User: Which surface does this minibinder cover? The target is a serine aminopeptidase S33 domain-containing protein from Bacteroidota, possibly just one domain of it.

Target: MKKMLLATLALLFVTGTSVFAQQNIGLNAEADYPISPADYGLTFEEIHVETPDKKEDNTNLMLFGWHLIPNDKTSRKAMIIAHNGQGNMSYALENAGIFLGMGYHVFMFDYRGYGQSDAFNVSPKFYIYAQFATDLNAMVDYVKKYHTVMTCSIYGYGIGGGLALGVGASNIKTYSVIADAPYITLESIEKTYKEMTGQKIFMPLAYDKAMIEPGNALPVKGDHLRGIMLICGANGDLIKAADVAALANYHKKVTTVYTVPGVNNDMNFESNKDEYYKQVKSFLDGLD

Starting binder: MEKVKLTEEEKKEAKKILKVLEEYDPESLLPLYPGKSRVEVQDIVDKLLGKYFKVEEQEAAEQ

This is the structural model for those sequences.
């Protein structure tokens, strides 16, 4: 009885966490960093990145980030991490470790309103803000301007995956993009979320579709990209593997597709970290 | 940190915006702001709803 009850509770707990999908896909901004690069024993510097947008006092809106330094400090390759808007950049430290292990300088940052980046009122009713593309674009410009690297690539997941493809295709300073579970268009997310849940998620009124939406960017931009990696869970419900894989048609010769077996997109990395690392490494090694 | 406040007029405007966003496409906000561009309307909406949700968060924390 007691041993079976504990096993049943453990299965229910694991099943509960696995089956209990996120009911609200809206943004979640957290100011505090629950973990830091120091907690992982990493060598890093804090960075402050200027965006072109102005605050009310007419100073530039500033982003906060971390520059994680690889063991080979003379490395000339950089990876920007664009997070999913859930919590802050500190939640992506394990993902950043993948690229550090491959000898990349890793640049993590928070969008406006997240962590220690300048204030912006982020609402959980919204899926994304157009200004997050401005923030990611400012990161690409910062890395190429102030760091003597030969290549600057973007890894993004969730909304960061869509932003990585849109911004990466638009900014010629971008070398490659790795996008995990990217949205295709905001309209498709709104429609699919309504069908799945009966609920409406809000989208911005004004945005540049060719800057923000992979489905509208990749057909007309991105010829400078030396590689595109598209990652999606085979059982993706909000963001479907077939739709993500179809993005490869726009840049076939440089696009790699990795469909993660048997999972929804919240488990792409977590389901098999070793295989995820291997697939990403194989893609990046092919660019050298 | 200073508490964010809304006037009664701002509260009414925010609720009207939310009703439109719940029931219609975002383009249905444009008639509420005649003569303003899409970008101008977006800026108004972002600032006002940002304040509105901040005030709701503050009021929930005070309970």
């Amino acid at each position: 009885m007691k041993k079976m009850l504990l096993a049943t509770l453990a299965l229910l707990f694991v099943t509960g966490t696995s089956v209990f999908a996120q009911q609200n896909i809206g943004l979640n901004a957290e100011a505090d960093y629950p973990i830091s690069p120091a907690d992982y024993g990493l060598t890093f510097e804090e960075i402050h990145v200027e965006t072109p947008d102005k605050k009310e006092d007419n100073t530039n809106l500033m982003l906060f980030g971390w520059h994680l330094i690889p063991n080979d400090k003379t490395s000339r390759k950089a990876m920007i991490i664009a997070h999913n808007g859930q919590g802050n950049m500190s939640y992506a430290l394990e993902n950043a470790g993948i690229f550090l292990g491959m000898g990349y300088h890793v640049f993590m940052f928070d969008y406006r309103g997240y962590g220690q980046s300048d204030a912006f009122n982020v609402s959980p009713k919204f899926y994304i803000y157009a200004q997050f593309a401005t923030d990611l674009n400012a990161m690409v410009d910062y890395v190429k301007k102030y760091h003597t690297v030969m290549t600057c690539s973007i890894y993004g997941y969730g909304i960061g995956g869509g932003l990585a493809l849109g911004v990466g295709a638009s900014n010629i300073k971008t070398y490659s993009v790795i996008a995990d579970a990217p949205y295709i268009t905001l309209e498709s997310i709104e429609k699919t979320y309504k069908e799945m849940t009966g609920q409406k998620i809000f989208m911005p009124l004004a945005y540049d579709k060719a800057m923000i939406e992979p489905g509208n960017a990749l057909p007309v931009k991105g010829d400078h990209l030396r590689g595109i990696m598209l990652i999606c869970g085979a059982n993706g419900d909000l963001i479907k593997a077939a739709d993500v894989a179809a993005l490869a048609n726009y840049h076939k010769k440089v696009t790699t597709v990795y469909t993660v077996p048997g999972v929804n997109n919240d488990m792409n990395f977590e389901s098999n970290k070793d295989e995820y690392y291997k697939q990403v490494k194989s893609f990046l090694d092919g660019l050298d | 940190m200073e508490k964010v406040k809304l006037t009664e007029e701002e509260k009414k405007e925010a609720k009207k915006i939310l009703k439109v966003l719940e029931e219609y496409d975002p383009e249905s906000l444009l008639p509420l702001y005649p003569g303003k561009s899409r970008v101008e309307v977006q800026d108004i909406v972002d600032k006002l709803l940002g304040k509105y949700f901040k005030v709701e968060e503050q009021e929930a924390a005070e309970q």

Model: Mostly loops. One stretch of the target runs from N121 to Y129, with Q131 in a helix just beyond. Another runs from K200 to A206 and includes the hydrophobic F202 and L205, with helical E190 nearby. All structures and binding effects here are computed predictions, not measurements.

User: Is L18E, in the binder's first helix, predicted to leave binding intact?

Model: Yes, and to improve it. L18 rests against the target's F202. Glutamate keeps that contact and adds a salt bridge to the target's K125, the likely source of the gain. Elsewhere, binder L30, D46 and F53 pick up contacts with L205, F120 and P124, respectively. This mutant becomes the baseline.

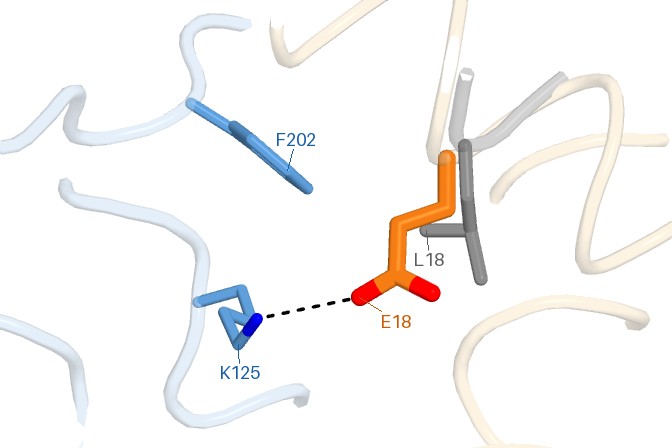
L18E beside target K125 and F202, with the old side chain gray, the new one orange and target residues blue. In every panel, a dashed line is a polar contact in that particular model; the description keeps to bonds found in a majority of the models.

User: Choose one label for the loop swap D25G: beneficial, detrimental or neutral.

Model: Neutral, as predicted. D25 sits near the target's like-charged E190, whereas glycine only grazes K200. Binder L21 also loses its backbone hydrogen bond to K200, which may offset any relief from repulsion. The baseline keeps D25.

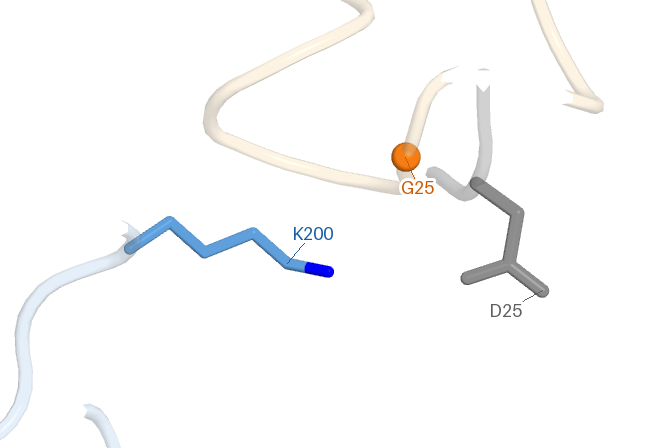
D25G with target K200.

User: Will the target be bound less tightly after P26W/R38F?

Model: Yes, far less tightly by prediction. P26, in helix 2, lies against the target's L205, and R38, in helix 3, hydrogen-bonds to that residue's backbone. The mutant cannot be placed reliably. Tryptophan may be too bulky, and a phenylalanine side chain cannot donate that bond, but the two effects are inseparable here.

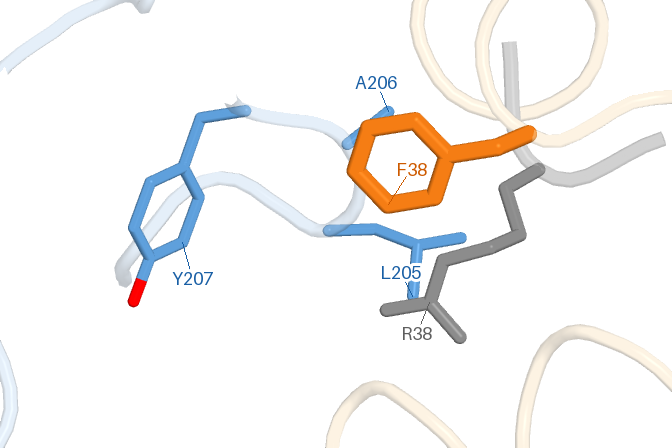
R38F overlaid on the earlier pose, with target L205, A206 and Y207.

User: Does L21I, in helix 1, preserve binding?

Model: No, it is predicted to impair it severely. L21 touches the target's F202 and makes the backbone bond to K200. With isoleucine, no dependable binding arrangement emerges. Both are hydrophobic, so shape is the probable cause: isoleucine branches closer to the backbone.

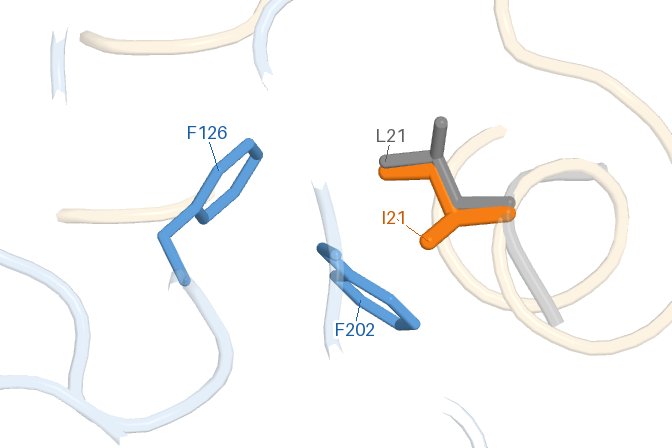
L21I overlaid on the earlier pose, with target F126 and F202.

User: Which label fits L49W/F53V, both in helix 3?

Model: Strongly detrimental, in the prediction. L49 meets the target's F126 and F53 meets P124, while the mutant's placement is uncertain. Tryptophan might crowd F126 and valine might suit the helix poorly, but neither can be singled out.

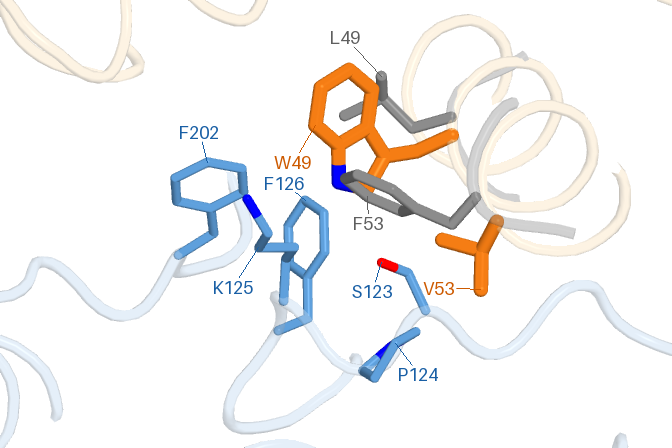
L49W/F53V overlaid on the earlier pose, with target S123, P124, K125, F126 and F202.

User: Is the target held less tightly after L30M, in helix 2?

Model: No, about equally tightly, as modelled. Leucine nestles against the target's L205, and methionine just brushes it. This contact seems to tolerate some loosening. The baseline is unchanged.

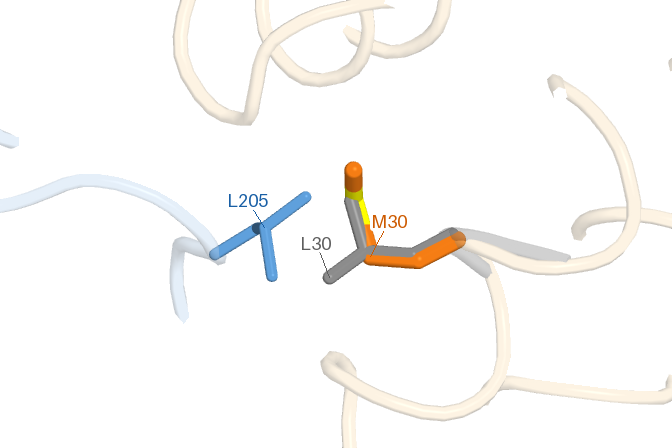
L30M with target L205.

User: Does binding survive L49E?

Model: No, the predicted damage is large. Leucine's hydrophobic contact with the target's F126 gives way to a complex with no trustworthy geometry. A charge is probably costly against that aromatic ring. Both mutants that replace L49 fare badly, consistent with a need for a medium-sized nonpolar side chain.

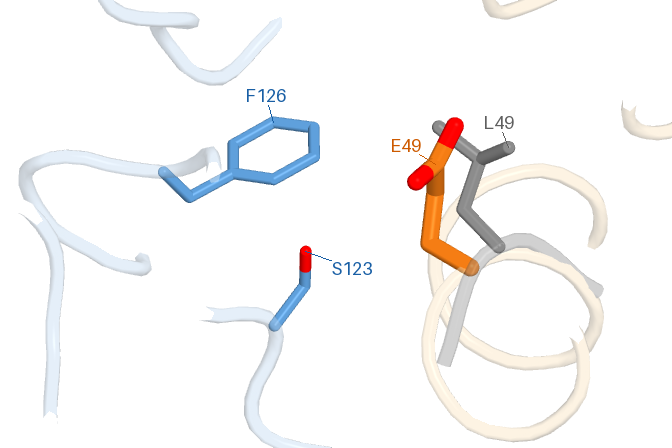
L49E overlaid on the earlier pose, with target S123 and F126.

User: Is F53A beneficial, detrimental or neutral?

Model: Beneficial, by prediction. Phenylalanine leans on the target's P124, while alanine sits against S123, and binder D46 loses its F120 contact. A small, helix-friendly residue may fit this loop more comfortably. The baseline is now L18E/F53A.

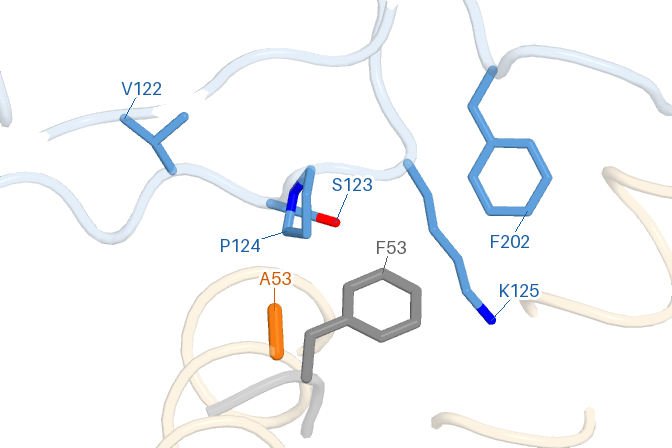
F53A with target V122, S123, P124, K125 and F202.

User: Will E27L, in helix 2, loosen the hold on the target?

Model: Yes, weaker binding is expected. Both side chains contact the target's L205, but binder R38 loses its hydrogen bond to the L205 backbone. That loss may outweigh both the added hydrophobicity and binder D25 no longer lying close to E190.

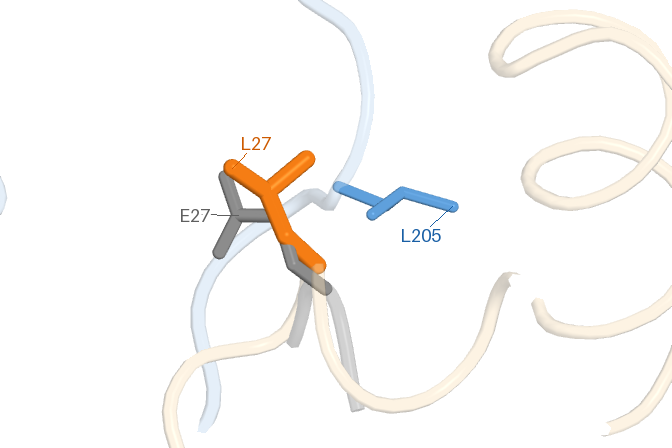
E27L with target L205.

User: Does Q42V, in helix 3, leave binding intact?

Model: No, it is computed to harm it badly. Q42 fits against the target's P204, L205 and A206 and hydrogen-bonds to the backbone of the latter two. The valine mutant finds no convincing placement, presumably because it has neither glutamine's reach nor its amide.

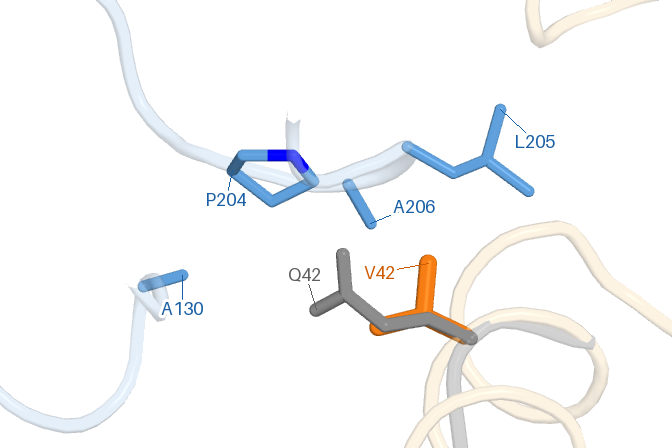
Q42V overlaid on the earlier pose, with target A130, P204, L205 and A206.

User: How would you label D25G/S28A?

Model: Beneficial, according to the prediction. Glycine removes the negative charge near the target's E190 and lightly touches E190 and K200. Position 28, in helix 2, has no lasting target contact with either residue, and binder L21 and Y24 lose their backbone bonds to K200. Alanine might steady the helix, but the contacts don't settle the cause. D25G alone is neutral on a baseline lacking F53A, so neither swap earns sole credit. Both join the baseline.

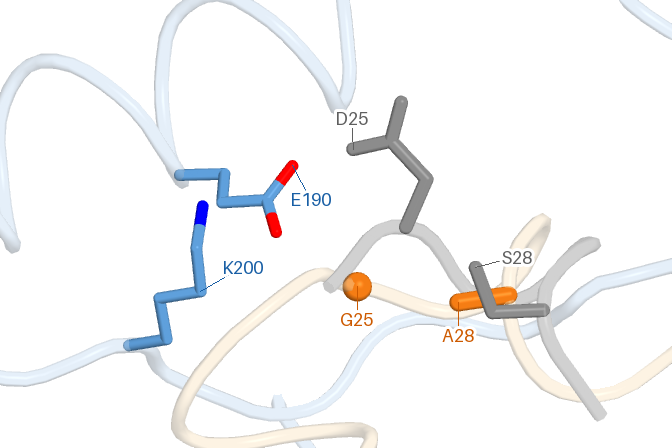
D25G/S28A with target E190 and K200.

User: Will the target be bound less tightly after E22F/A53G?

Model: Yes, much less tightly, as modelled. In helix 1, E22 contacts the target's F202, whereas phenylalanine lies against K200. Glycine gives up alanine's contact with S123, and binder L49 loses touch with F202. Weaker packing around F202 and a more flexible helix 3 could both contribute.

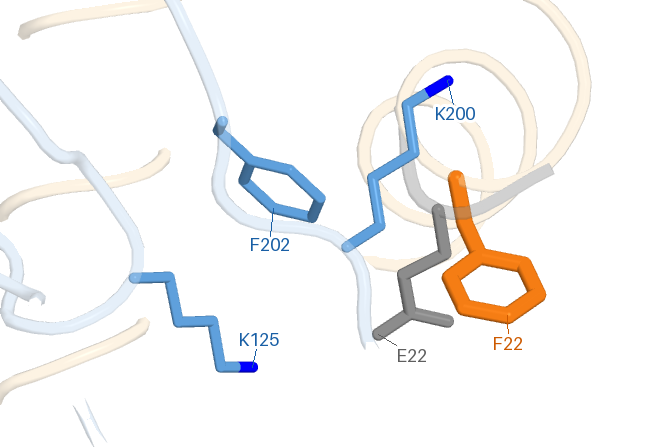
E22F with target K125, K200 and F202.

User: Is binding preserved with D46M, in helix 3?

Model: No, a steep decline is predicted. D46 rests on the target's Y129 and hydrogen-bonds to Q131. With methionine, the binder's position becomes uncertain, plausibly because the longer, nonpolar side chain cannot replace that bond.

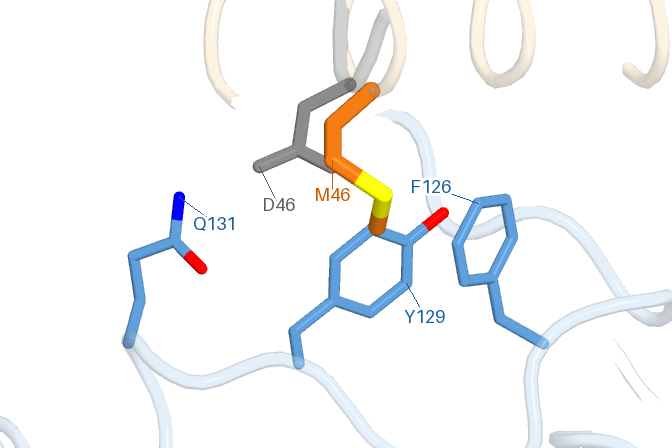
D46M overlaid on the earlier pose, with target F126, Y129 and Q131.

User: Pick a label for G25E/G50S.

Model: Detrimental, and heavily so by prediction. G25 skims the target's E190 and K200, and G50, in helix 3, skims N121. The mutant yields no reliable complex. Glutamate may restore repulsion with E190, or serine may crowd the N121 loop, and this pairing cannot tell them apart.

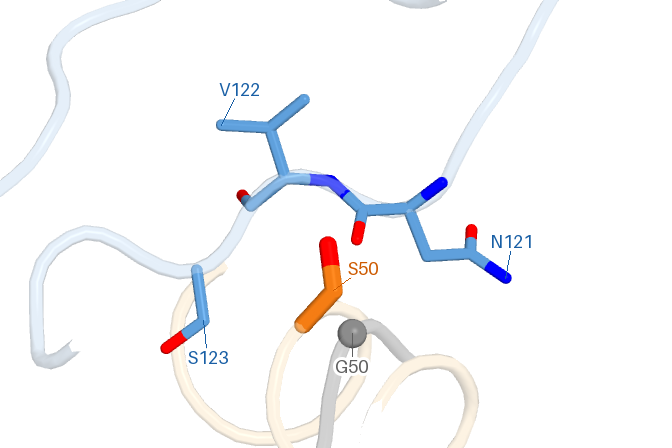
G50S with target N121, V122 and S123.

User: Which design comes out best?

Model: L18E/D25G/S28A/F53A, which has a confidently modelled interface and is predicted to bind far better than the start.

Final binder: MEKVKLTEEEKKEAKKIEKVLEEYGPEALLPLYPGKSRVEVQDIVDKLLGKYAKVEEQEAAEQ

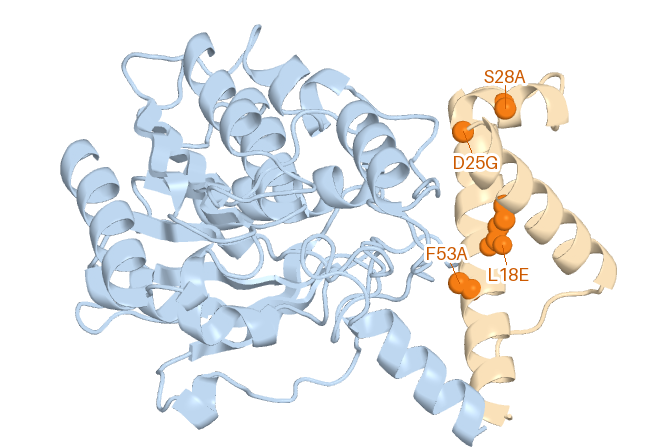
The final complex, with the target pale blue, the binder pale orange and side chains changed from the start as orange spheres.

User: What does this target want from a binder?

Model: The predictions favor leucines at binder positions 21 and 49 against the target's F202 and F126, with P26, L30 and V41 around L205. They favor polar anchors too: E18 pairing with K125, R38 and Q42 bonding to the backbone of the L205 loop, and D46 bonding to Q131. Alanine suits position 53, and G25 with A28 helps as a pair.

They argue against isoleucine at 21, glutamate at 49, and hydrophobic replacements at 27, 42 or 46. More tentatively, since the evidence comes from paired swaps, they favor avoiding aromatics at 22, 26, 38 and 49, negative charge near the target's E190, and anything larger than glycine at binder position 50.